# Substitutions in a minibinder against a SURF1-like protein

Our target is a SURF1-like protein from Chitinibacteraceae.

Target sequence: MGLLVLLTVCLGAWQAARALYKQSLADQYAERIAEPALLWGTGTQPPLYRRLQLVGQWLPQYTLYLDHRDFDGANGYEVITPFRLVDGSLVLVNRGWKMQAAHELPPTAAPMVEAMPWPRFFELAQTPPQGRVFQNITASRFADWSGLAQPQWFARQRSGGDSLILDATEPDFNPMRHVGYMLTWWGMSIAGIFLWRKFRQQQEQQLRQEARKHGA

Starting minibinder, 63 residues: GFKMDKNEIYLLLNKDGKAIAVATEADKSGKRVKVSPAKKFNYGKEVRAKDYEIITAKEFLAR

This is the structural model for those sequences.
Amino acid sequence: MGLLVLLTVCLGAWQAARALYKQSLADQYAERIAEPALLWGTGTQPPLYRRLQLVGQWLPQYTLYLDHRDFDGANGYEVITPFRLVDGSLVLVNRGWKMQAAHELPPTAAPMVEAMPWPRFFELAQTPPQGRVFQNITASRFADWSGLAQPQWFARQRSGGDSLILDATEPDFNPMRHVGYMLTWWGMSIAGIFLWRKFRQQQEQQLRQEARKHGA
Amino acid sequence: GFKMDKNEIYLLLNKDGKAIAVATEADKSGKRVKVSPAKKFNYGKEVRAKDYEIITAKEFLAR
């Protein structure tokens, strides 16, 4: 009994820690999107979701397309173009979505971007690119395909769109699922304590009844 | 002292001619500049302007 109560207390504490962590991320995200853009020209990783005005040059000859991306019921591409920062390092920039048949305009001005985590995906096996068309991209896959150095970080474009639909998705930092699990684990702990106390009370009553039978 | 034009972006170059940071702000005297993050610098760190070659991003990219 004690081991199960301890385990459920610990699992609840872990869920509480996850909820606090998610709330901290939500607060940081709100702060970062409200601040003015920073000038950024190096491969140093920026704070995630921070708005940045990049300094350097586009490499439009290395543009690639992420396939099977839906927008508003249409299947299309996300357009990824590397940007060479002034220190020589690379960042991959998601310039936005287009229909497969549409042509994007070449990028012109250095963009205002938002620093992003690398996209997460699951694959049973890596699908080789077909020309410039990929299913999913990583820094190493880009480097192998392009012959360039690995990009240092990833971004999405937030201004200066060139007929592309900018990615407006919001990250999910909602802590409430973890709060729910915390309450479940701690509810089990409380129930276990009550059952343990009720069991002890029943044992005491049985011992009093046995003592009465033998003393009487 | 160093004077920043608001319409230009300025870069700090090391002795090898490599860009190592972006200048974000100069003080009134032009002796010190604040920089974007680089390997050695946190964002907003002040460095002495005379220790670095400072050129516009346009000049650097035209080289």

Every structure and binding change we discuss is computed by a model rather than measured.

## Trial 1: F60G and L61G

We begin with F60G and L61G, and predicted affinity falls far below that of the start. In the binder's helix, Phe60 rests against target Val86, and Leu61 against target Gly56 and Gln57. Glycine removes both side chains and tends to loosen helices, and either effect could explain why the model cannot place this variant reliably.

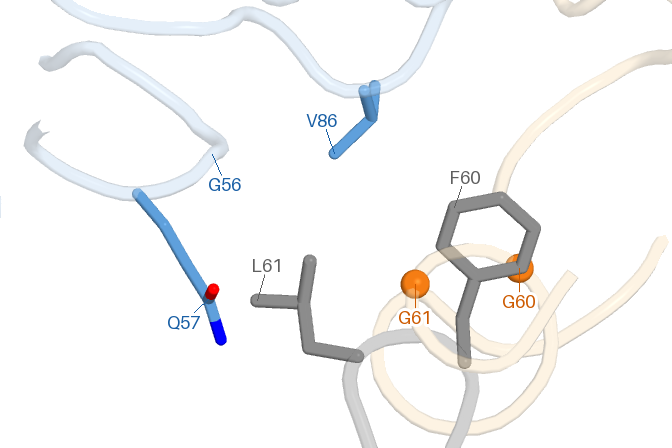
F60G and L61G, with old side chains gray, new ones orange, and target Gly56, Gln57 and Val86 blue. Dashes in these pictures mark polar contacts in a single prediction; only those that persist from model to model count as bonds in the text.

## Trial 2: V22Q and K58E

V22Q with K58E gives a much poorer predicted binder, with no dependable docking. Binder Val22 reaches from a strand to target Leu39 and Val55, while helical Lys58 has no lasting contact. Polar glutamine on that greasy patch is the likelier culprit, although the charge reversal may contribute.

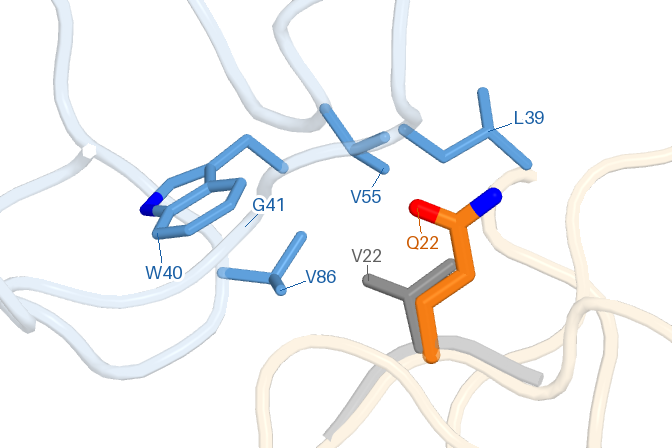
V22Q, overlaid on the earlier pose, with target Leu39, Trp40 and Val55.

## Trial 3: A19G

On its own, A19G scores below the start. Ala19, in a binder loop, sets its methyl group against target Val86. With glycine the binding position becomes uncertain, suggesting that this small contact, or alanine's stiffer backbone, matters.

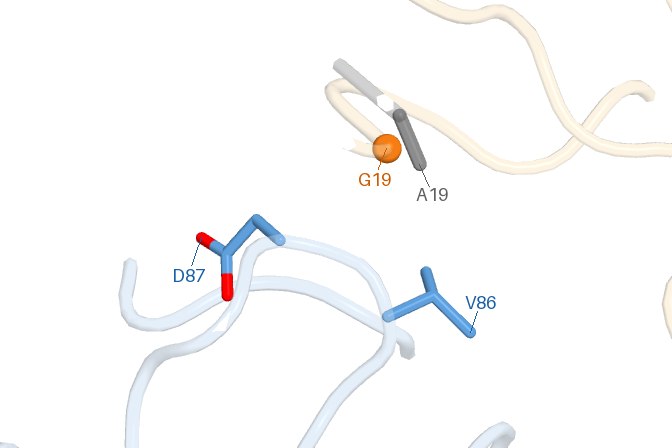
A19G beside target Val86 and Asp87.

## Trial 4: F60S

The calculation strongly disfavors F60S. A small hydroxyl replaces the ring that covers target Val86, and no convincing complex emerges. Binder Leu61 is intact this time, so changing Phe60 is enough for a large loss, probably through missing hydrophobic packing.

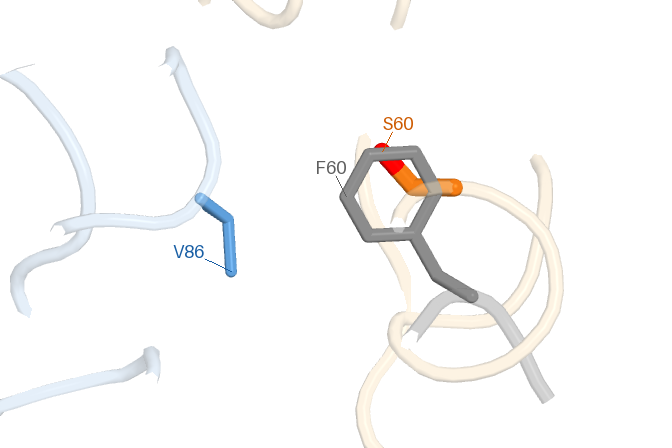
F60S beside target Val86.

## Trial 5: A23V and A38S

A23V and A38S come out ahead in the prediction, and we carry both forward. Both lie in binder loops. Position 23 only grazes target Leu39, before and after. Ala38 brushes target Thr42 and Thr44, whereas Ser38 settles against Thr42. A small polar residue plausibly suits that threonine, but we cannot divide the credit.

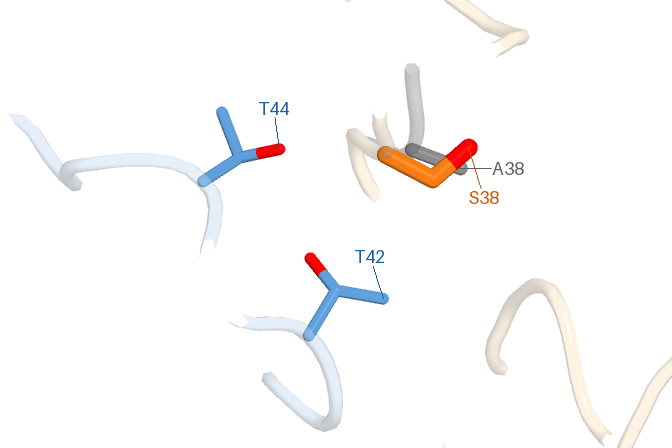
A38S with target Thr42 and Thr44.

## Trial 6: A19R, V23A and L61I

With A19R, V23A and L61I, we land far behind the best design so far in the prediction. Arginine may be too large for Ala19's place against target Val86, and branched isoleucine may fit against target Gln57 less well than leucine. V23A undoes a substitution we kept. Without a trustworthy bound structure, these effects remain guesses.

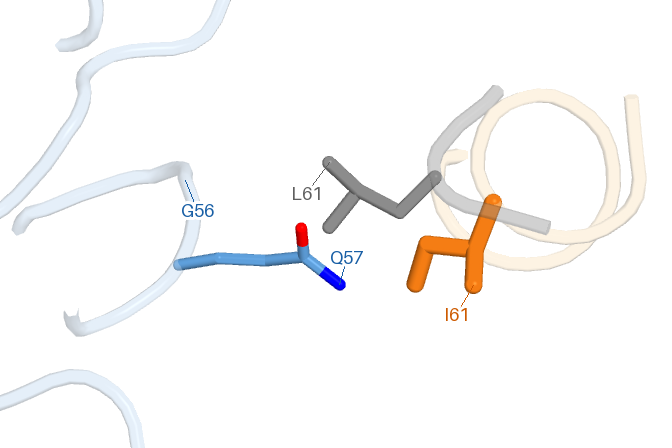
L61I, overlaid on the earlier pose, with target Gly56 and Gln57.

## Trial 7: S38H and F60Y

Predicted affinity falls with S38H and F60Y. Binder position 38 trades its packing against target Thr42 for a glancing contact with Thr44, and Tyr60 only skims target Val86. Histidine may be too bulky, and tyrosine's hydroxyl may be unwelcome on a nonpolar surface.

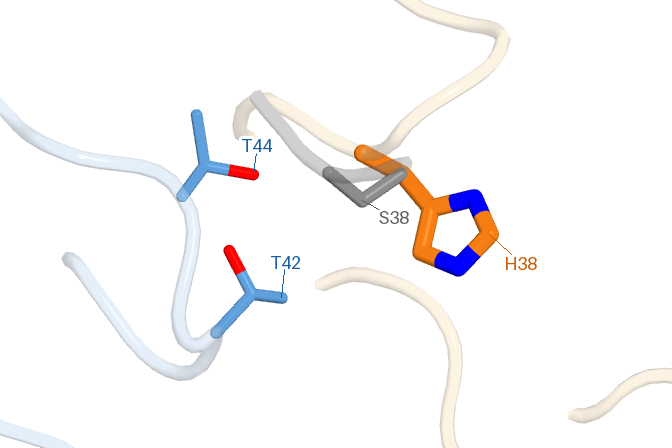
S38H with target Thr42 and Thr44.

## Trial 8: I9W, L11W and S36Q

Together, I9W, L11W and S36Q score far below the best design so far. In that design, loop residue Ile9 meets target Leu39 and Val55, strand residue Leu11 meets target Val86, and Ser36 grazes target Leu39 and Gly41. The variant finds no clear binding position, perhaps because two tryptophans overfill the space.

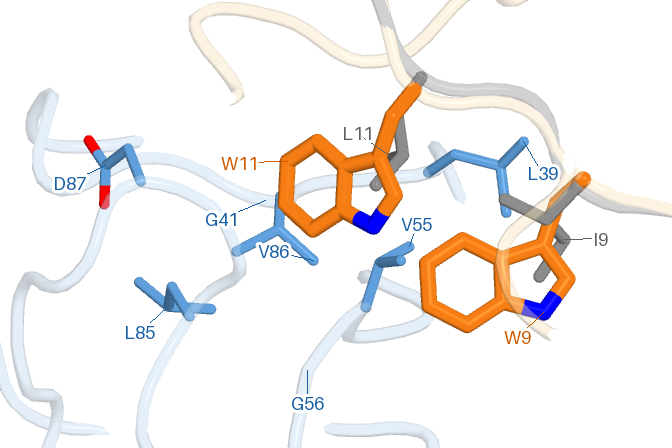
I9W and L11W, overlaid on the earlier pose, with target Leu39, Val55 and Val86.

## Trial 9: V22T, P37H and A57Y

V22T, P37H and A57Y make a far poorer predicted binder, whose placement is uncertain. Threonine keeps valine's shape but would bring a hydroxyl to target Leu39 and Val55. Histidine replaces a loop proline that leans on target Trp40 and makes a backbone hydrogen bond to Thr42. Tyrosine adds bulk where helical Ala57 just reaches target Val55. Any of these could be responsible.

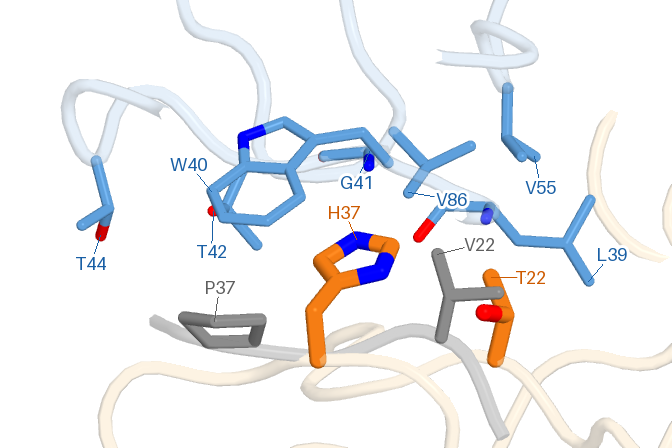
P37H and V22T with target Leu39, Trp40, Thr42 and Val55.

## Trial 10: L11A and Y43I

When we try L11A with Y43I, predicted affinity drops sharply. Binder position 11 loses its hold on target Val86, and loop position 43 loses target Leu38. Both replacements are hydrophobic, so the trouble seems to be reach and shape.

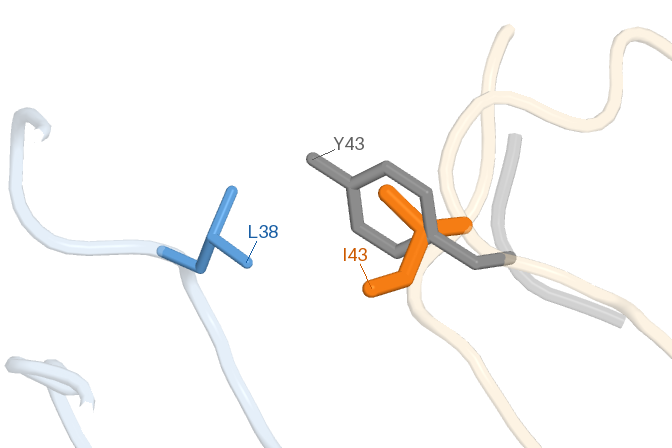
Y43I beside target Leu38.

## Trial 11: I9M, L11W and S36V

The combination of I9M, L11W and S36V is heavily disfavored by the calculation, and again the docking is unresolved. These are the positions from trial 8, and the shared substitution is tryptophan for the leucine against target Val86. That points toward crowding there, though neither trial isolates it.

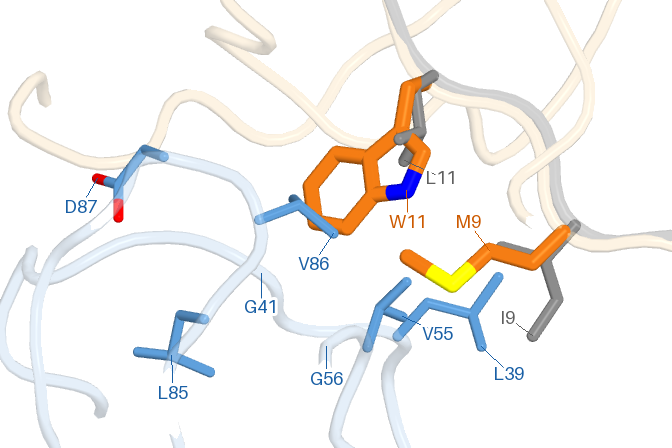
L11W and I9M, overlaid on the earlier pose, with target Leu39, Val55 and Val86.

## Trial 12: P37Q, Y43Q and K45E

Predicted affinity rises with P37Q, Y43Q and K45E, and all three enter the best design so far. Binder Gln37 keeps proline's contact with target Trp40 and the backbone hydrogen bond to Thr42, and also reaches Thr44. Gln43 only brushes target Leu38 and Trp40, giving up tyrosine's firmer contact with Leu38. Strand position 45 has no consistent target partner either way. The added threonine contact is a plausible source of the gain, but it is not tested alone.

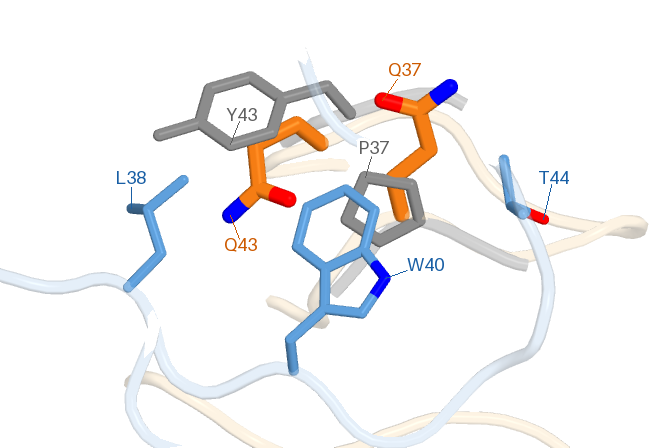
P37Q and Y43Q with target Leu38, Trp40 and Thr44.

## Trial 13: L11E and A57S

L11E and A57S come out far behind in the prediction, leaving no reliable complex. Glutamate would put a charge where binder Leu11 lies against target Val86, and serine adds polarity near target Val55. Burying an unpaired charge is costly, which makes glutamate the stronger suspect.

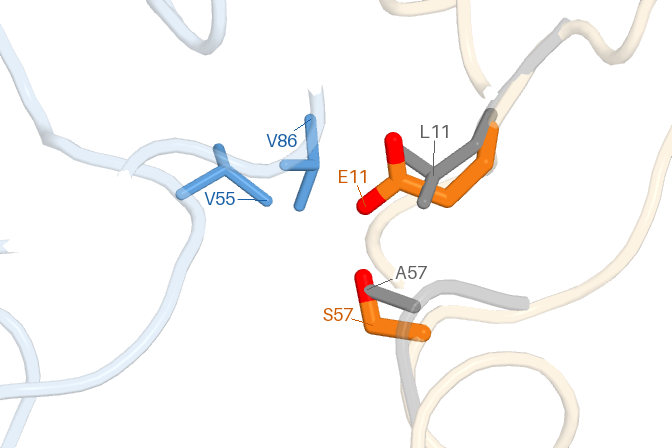
L11E and A57S, overlaid on the earlier pose, with target Val55 and Val86.

## Trial 14: I20S and S38H

Pairing I20S with S38H yields a much poorer predicted binder that the model struggles to place. Binder Ile20 hardly meets target Thr42, but it may support its own strand. Histidine again replaces the serine nestled against Thr42, and both histidine variants fare worse, though each carries a second substitution.

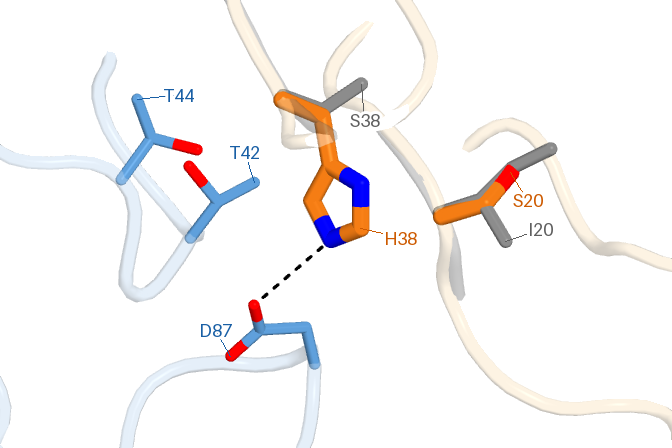
S38H and I20S with target Thr42, Thr44 and Asp87.

## Trial 15: A19L, S36R and Q37M

A19L, S36R and Q37M send predicted affinity steeply down. Leucine could crowd target Val86, arginine adds bulk and charge near target Leu39, and methionine removes the amide from a side chain touching target Trp40 and Thr44. The modelled arrangement is too uncertain to choose among these explanations.

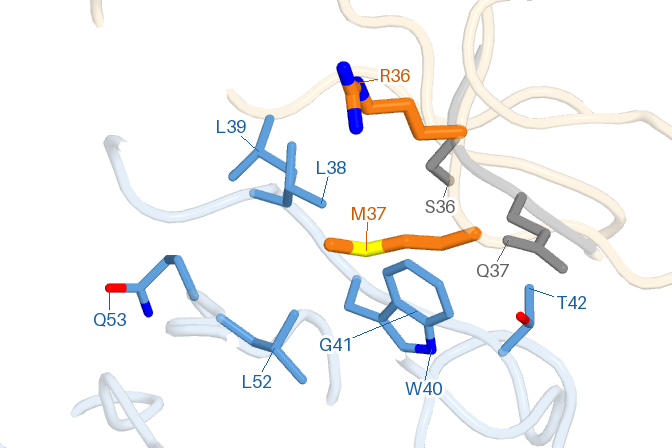
Q37M and S36R, overlaid on the earlier pose, with target Leu39, Trp40 and Thr42.

## Trial 16: Q43Y

Q43Y scores above the best design so far, and we keep it. Where glutamine makes only light contact, the restored tyrosine lies against target Leu38 and Trp40 and hydrogen bonds to the backbone of Leu39. This gain belongs to one substitution, probably because tyrosine offers both a broad ring and a hydroxyl. So trial 12 appears to advance despite Y43Q: a favorable group can hide an unfavorable member.

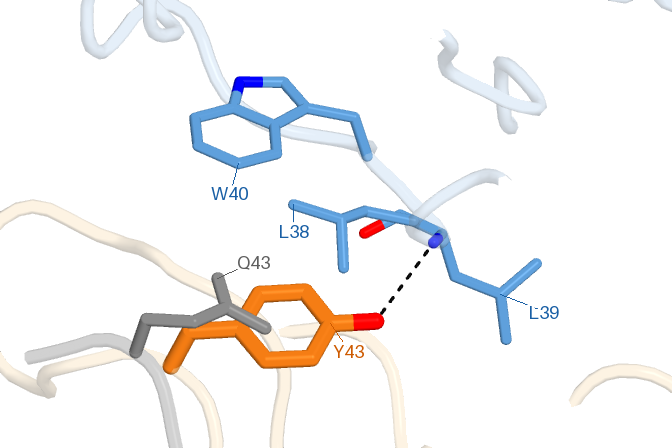
Q43Y with target Leu38, Leu39 and Trp40.

## The design with A23V, P37Q, A38S and K45E

The trial 16 design is the best overall, a far better predicted binder than the start, with a confidently modelled interface.

Its sequence: GFKMDKNEIYLLLNKDGKAIAVVTEADKSGKRVKVSQSKKFNYGEEVRAKDYEIITAKEFLAR

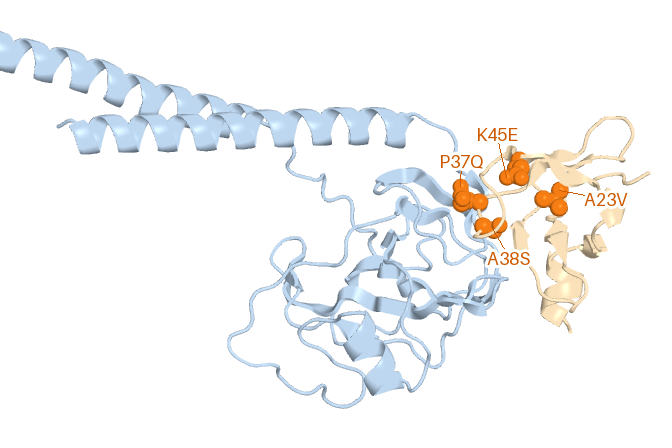
The whole complex, with the target pale blue, the binder pale orange, and side chains that differ from the start as orange spheres.

So what does this target want? The predictions favor closely fitted hydrophobic side chains: binder Ile9 and Val22 over the target's Leu39 and Val55 patch, binder Leu11, Ala19 and Phe60 around target Val86, and binder Leu61 against target Gly56. Single substitutions directly support alanine over glycine at 19 and phenylalanine over serine at 60; the rest we infer from contacts and grouped changes.

Along the target's Leu38 to Thr44 stretch, they favor more polar partners: Gln37 with its backbone hydrogen bond, a small Ser38, and the ring and hydroxyl of Tyr43.

They disfavor variants that strip side chains from the hydrophobic patch, bring charge or polarity into it, or add much bulk at binder positions 11, 19 or 38.